# Substitutions in a helical minibinder against a DUF4919 protein

How does a small protein cover greasy side chains when charges and exposed backbone lie right beside them? That is the problem posed by this site on a DUF4919 domain-containing protein from Dysgonomonas, where helices bearing hydrophobic and charged residues meet an acidic loop. The binder has 65 residues and two helices.

Target sequence: MKKYLFIAVAMLGSVTIVNAQTVTKRVVDRTNKGDSKTHYNYLLLDAVNYSDAAYSRYEKLVQDVWDKKSNANLTKNKIEALEEIDKYLTTVKETPIYKGGESYQLAVLAYLSAVKDKVIALEHLGTLGDDANTDAIVYNKASAKFTDISNEAIDLRNNVRDKKSEYEKTFYIQK

Starting binder: SLIEELLDHQEDLADHIQEAIADLKQAIDDGESDDAIEKKAQEHERIYRQKKFRVEQYIQEIKME

The two are predicted to dock like this:
């Protein structure tokens, strides 16, 4: 009883469900920020949020291709997403470090690079997942690789949150 | 909510597994060839992989907070 019932193994439970507080931080209004320390913070936050949005749009596109709602070229759209994230990377790299922001800016750069890695791994997995002839061992290796990359990105995103908090504490101390 | 979406997609995955098992059993009972049954199983596996990925992405979003 082999390939015909392999699907039954899939009934292993999906993991623990936690409170749904996956909120992408939004910049409220950055056009009137005359305060350099606040402008710096929003610039870094924007890069993170816009990179997350670029990934989310690409992920949705992969699912739309799977659902036959789109015939988009996944390789072309990967390139476009990477070029967009590279613009954000360049912007952050070229931003002068505000006092106390060194670790925060480095955390953002590391995270943006991890988002690019997720897009690259997702294009590969998305292509394999659309093809019924893809061997299960090949697909499972690509899925494990994507999971590893995704877990690293989660750790780096949590590090951005921590370094942002440390930077923001500098505001109150330096007054 | 992300939890409601996760639960909806988990149920959709479970429904697909039940449908796939029933479809393969029916194909066997109807005396379809081994090649025809294998093609059905491959297509069900493709859809299973896609639905499993969707569930996993909601889990990741919950982890990112």

All structures and binding effects here are computed, not measured. Each step is compared with the working design, the best variant so far.

## Step 1: Y48D

Binder Tyr48, on helix 2, rests against target Ala10. What if it becomes a small, charged aspartate?

Predicted binding is about the same, and Tyr48 stays. The variant cannot be placed reliably on the target, so this apparent tolerance is uncertain.

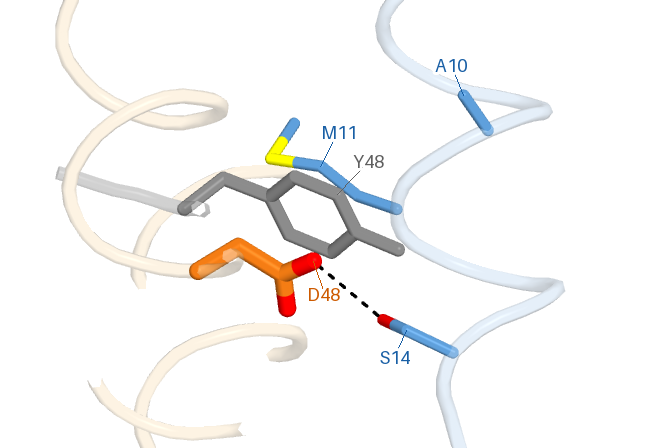
Y48D near target Ala10, Met11 and Ser14, with the old side chain gray, the new one orange and target residues blue. In every panel, a dashed line is a polar contact in that particular model; some don't hold up in repeat predictions, and the text doesn't count them.

## Step 2: K25Q/E61L

Binder Lys25, on helix 1, has no lasting target contact, while Glu61, on helix 2, sits near target Glu59. What does making both neutral do?

The predicted effect is positive, and both substitutions carry forward. Neither new residue holds a contact, but the binder shifts, and its Ile28 replaces Leu24 against target Tyr4. Relief of repulsion between the glutamates may help, though this step cannot separate the substitutions.

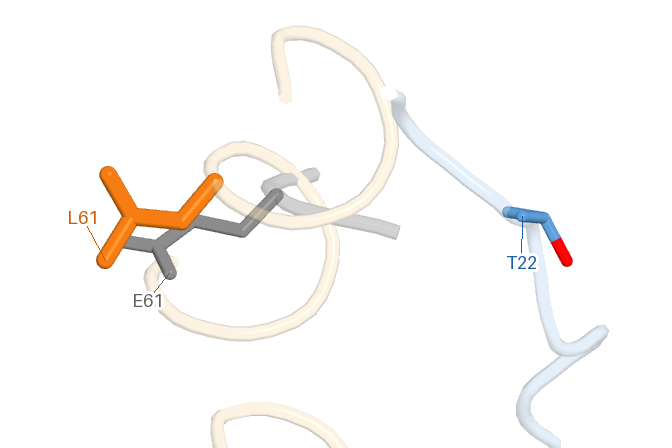
E61L beside target Thr22.

## Step 3: Q42K

On helix 2, binder Gln42 only grazes target Ile7. How does lysine compare?

It is predicted to bind more tightly and joins the working design. Lys42 lies against target Ala132, in a loop whose aspartates plausibly welcome a positive charge.

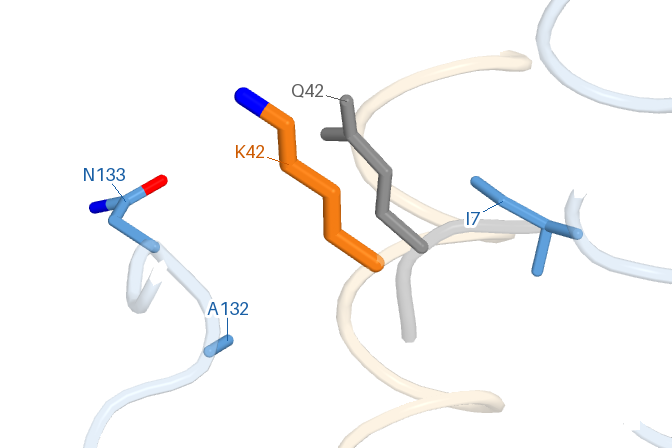
Q42K with target Ile7, Ala132 and Asn133.

## Step 4: Q57Y

Binder Gln57, on helix 2, leans on target Glu59. What happens with an aromatic ring here?

The variant is a poorer predicted binder, so Gln57 remains. Tyr57 touches target Tyr55 and Glu59 and hydrogen-bonds to Ser56, but the binder moves and loses contacts with target Val18 and Ala20. Accommodating the ring may cost more than it gains.

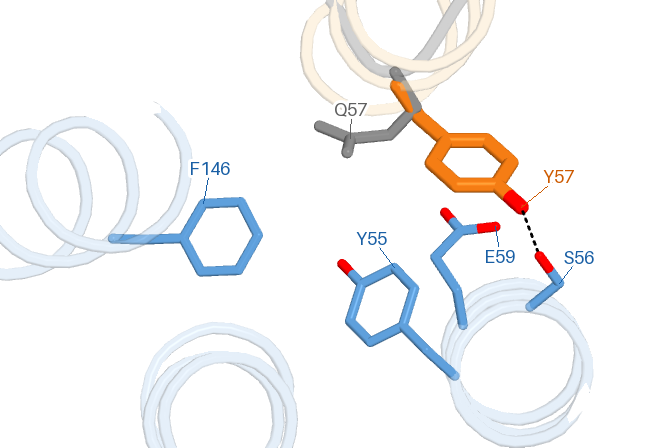
Q57Y among target Tyr55, Ser56, Glu59 and Phe146.

## Step 5: R46K

Binder Arg46, on helix 2, meets target Asp130 and Ala132, close to the like-charged Lys68. Does changing to lysine matter?

The predicted effect is positive, and Lys46 is kept. It retains those neighbors and adds target Asp131, which may reflect a better fit to the acidic loop.

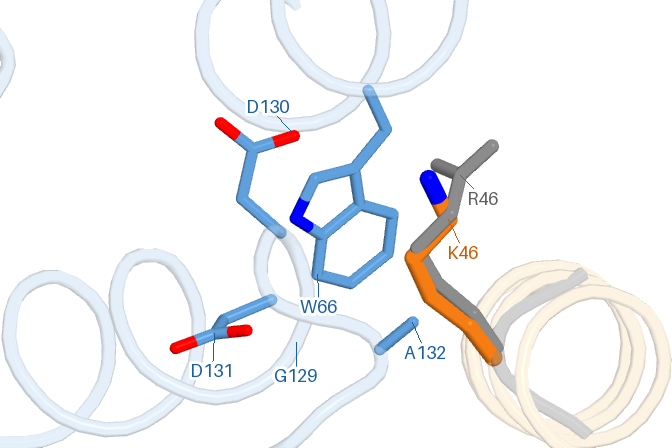
R46K with target Trp66 and the loop from Gly129 to Ala132.

## Step 6: E45L

Binder Glu45, on helix 2, brushes target Ile7 and Met11. How does leucine fare?

This variant is a better predicted binder and becomes the working design. Leu45 settles against target Ile7, a nonpolar surface that probably suits hydrocarbon better than carboxylate. Elsewhere, binder Gln60 gains a hydrogen bond to target Lys118.

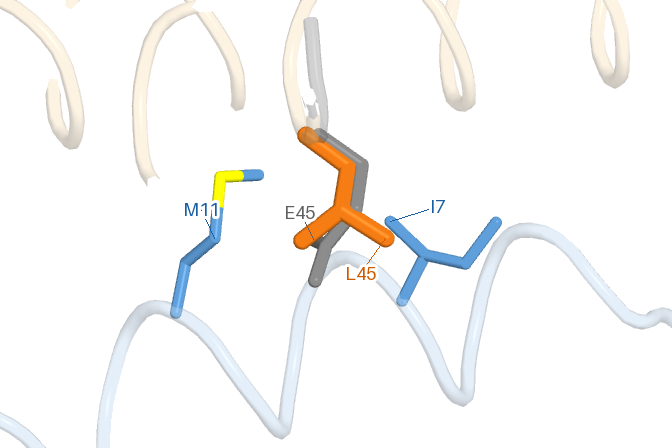
E45L beside target Ile7 and Met11.

## Step 7: I21M/F53H

Binder Ile21, on helix 1, has no stable partner, whereas Phe53, on helix 2, nestles among target Glu59, Gln63, Trp66, Leu122, Leu125 and Phe146. What do methionine and histidine do in their places?

The variant is predicted to bind far more weakly and is dropped. No reliable pose emerges. Putting a smaller, polar ring in a largely hydrophobic pocket is the likely cause, although Met21 could contribute.

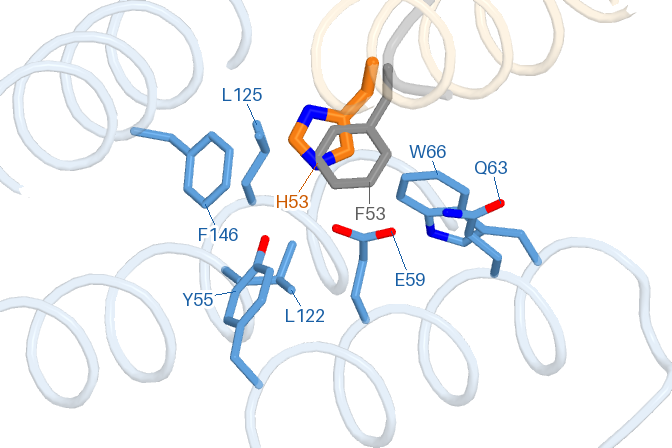
F53H laid onto the earlier design's pose, with target residues including Trp66, Leu122, Leu125 and Phe146.

## Step 8: I3V/R49T

Binder Ile3, on helix 1, touches target Ala20. On helix 2, binder Arg49 hydrogen-bonds to the backbone of target Thr134 and lies against Tyr139. What follows from shortening both?

The predicted effect is strongly negative, and neither is kept. In a shifted pose, Val3 has no lasting contact, while Thr49 touches target Tyr139 and hydrogen-bonds to it through its own backbone. The lost link to target Thr134 may matter, but contacts with target Lys118 and Ile154 also disappear.

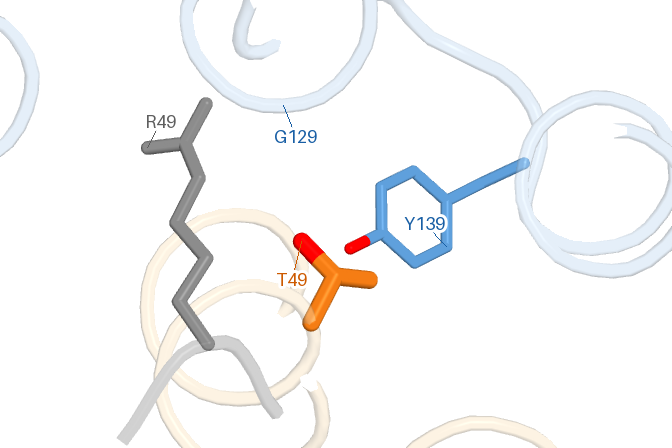
R49T with target Gly129 and Tyr139, the old binder laid onto the new pose.

## Step 9: Q25K

Binder Gln25 makes no persistent contact with the target. Does restoring lysine change anything?

The reversion is predicted to bind more weakly, so Gln25 stays. This suggests that glutamine contributed in step 2. Lys25 has no partner either, and the contacts do not explain the difference.

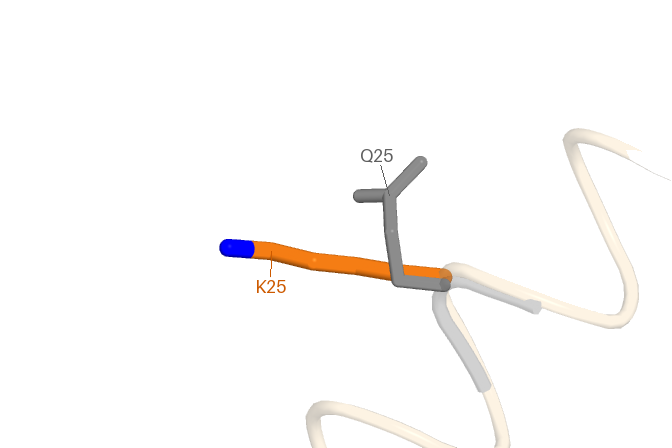
Q25K, with no target residue close enough to draw.

## Step 10: R49V

Binder Arg49 reaches target Thr134 and Tyr139. What if valine replaces it, with nothing else changed?

The result is a much poorer predicted binder, and Arg49 is retained. There is no trustworthy pose to inspect, but valine lacks arginine's reach and side-chain hydrogen-bond donors, a plausible reason for the loss.

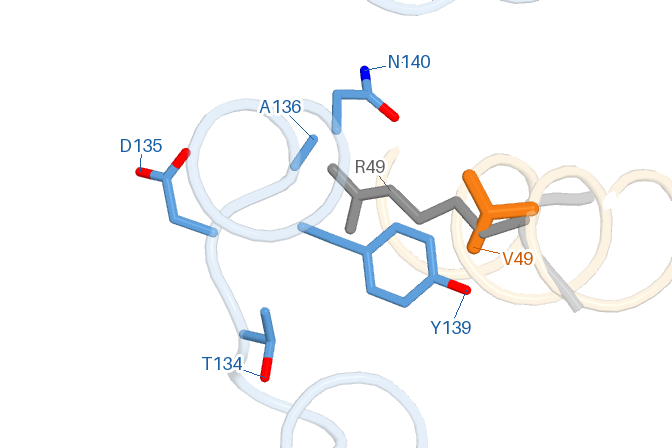
R49V near target Thr134, Asp135, Ala136, Tyr139 and Asn140.

## Step 11: H16N/L61F

Binder His16, on helix 1, skims target Met11, and binder Leu61 has no regular partner. What comes of asparagine and phenylalanine here?

The predicted effect is neutral, leaving the working design unchanged. The pose shifts, Asn16 holds no contact, and Phe61 meets target Gln21. That new contact apparently adds little, unless the substitutions offset each other.

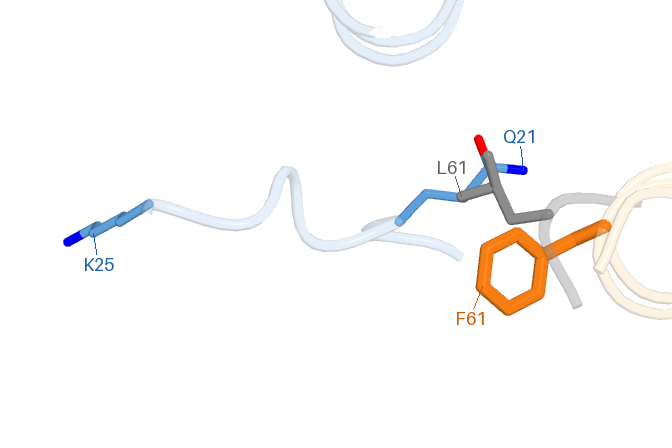
L61F with target Gln21 and Lys25.

## Step 12: L61R

Binder Leu61 makes no firm contact, though the original glutamate here lay near target Glu59. How does arginine behave?

Predicted binding hardly changes, and Leu61 stays. Arg61 forms a salt bridge with target Glu59, but competition from water may leave the pair little net benefit.

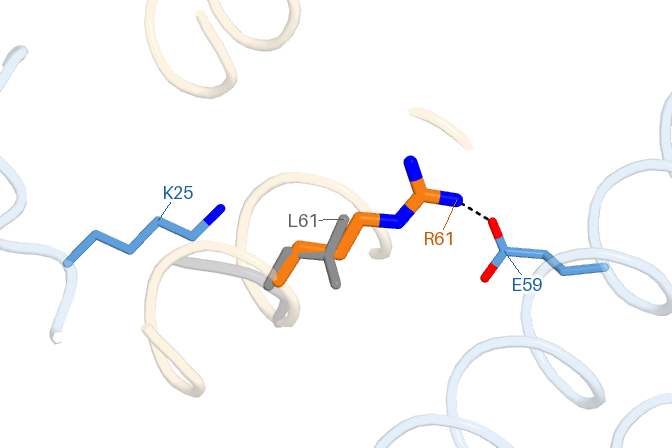
L61R with target Lys25 and Glu59.

## Step 13: L45A

Binder Leu45 sits against target Ile7. What does trimming it to alanine do?

The predicted effect is negative, so leucine remains. Ala45 only grazes target Met11. Together with step 6, this suggests that nonpolar bulk counts here, beyond simply removing a charge.

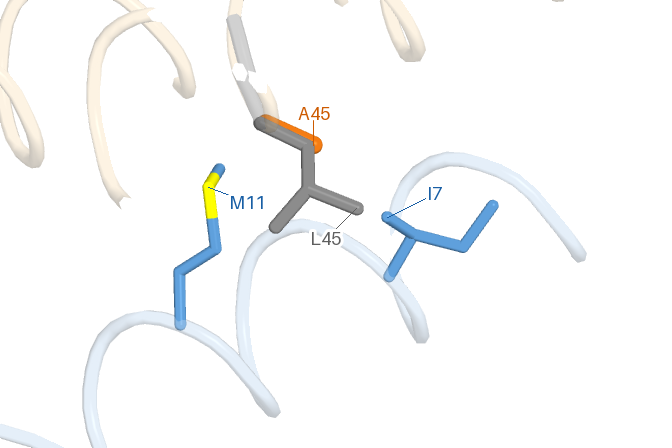
L45A beside target Ile7 and Met11.

## Step 14: K46R

Binder Lys46 now touches target Asp131 and Ala132. How does arginine compare in this background?

It is an about equally good predicted binder, and Lys46 stays. With the pose shifted, Arg46 adds a salt bridge to target Asp130 and a hydrogen bond to the backbone of Trp66, perhaps offset by repulsion from target Lys68. Lysine's advantage in step 5 may therefore depend on context.

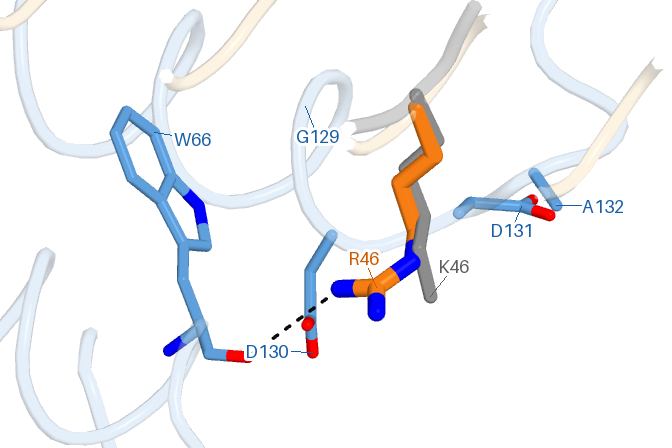
K46R with target Trp66 and the loop from Gly129 to Ala132.

## Step 15: Q57R

Binder Gln57 lies against target Glu59 and Phe146. What does a positive charge do here?

Predicted binding stays about level, and Gln57 is kept. Arg57 forms a salt bridge with target Glu59 and touches Tyr55, but approaches Lys118. The pose shifts, and that target lysine loses its hydrogen bond to binder Gln60, so gains and losses may cancel.

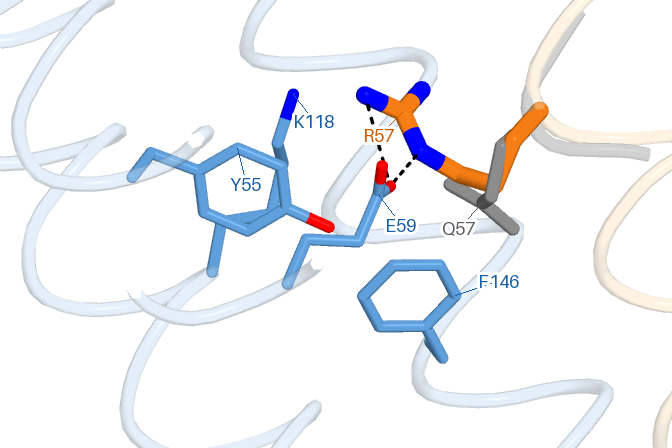
Q57R among target Tyr55, Glu59, Lys118 and Phe146.

## Step 16: R49L

Binder Arg49 combines packing against target Tyr139 with a hydrogen bond to Thr134. How does leucine fare in that role?

It is predicted to bind much more weakly, and arginine stays. Leu49 still touches target Tyr139, but the pose shifts and the hydrogen bonds to target Thr134 and Lys118 vanish. As with threonine and valine, the likely problem is failure to bond to the loop backbone.

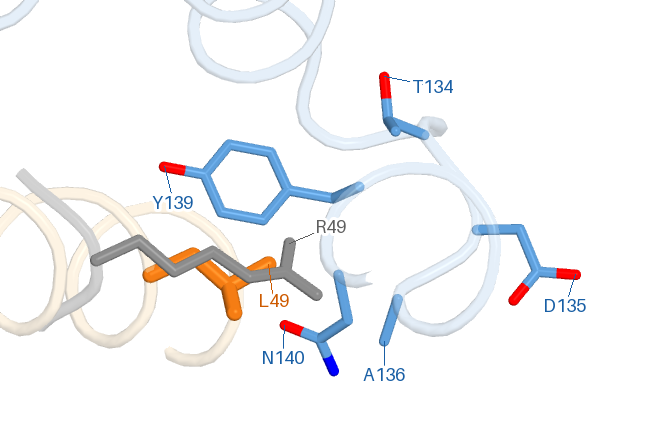
R49L near target Thr134, Asp135, Ala136, Tyr139 and Asn140.

## The final design: K25Q/Q42K/E45L/R46K/E61L

The working design from step 6 is the best overall. It is a far better predicted binder than the start, and its interface is modelled with confidence.

Final binder: SLIEELLDHQEDLADHIQEAIADLQQAIDDGESDDAIEKKAKEHLKIYRQKKFRVEQYIQLIKME

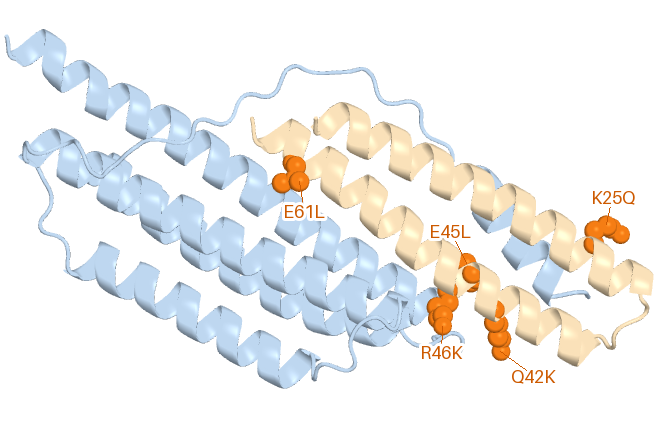
The final complex, with the target pale blue, the binder pale orange and side chains that differ from the start as orange spheres.

## What this target wants

The predictions favor an interface carried by binder helix 2. Position 49 needs arginine, which reaches the backbone of target Thr134 while lying against Tyr139. Position 53 appears to need a hydrophobic ring among target Trp66, Leu122, Leu125 and Phe146, though that evidence comes from a paired substitution.

Around these, the predictions favor leucine at binder position 45 against target Ile7, lysine at 42, and lysine or arginine at 46 beside the acidic loop. Glutamine is preferred to lysine at 25, while 61 tolerates leucine or arginine.

They argue against shortening binder Arg49 or Leu45, placing an acid at 45 or tyrosine at 57, and probably against a polar ring at 53. Added salt bridges at 46, 57 and 61 bring no clear predicted gain, so a new contact is best weighed against what it disturbs.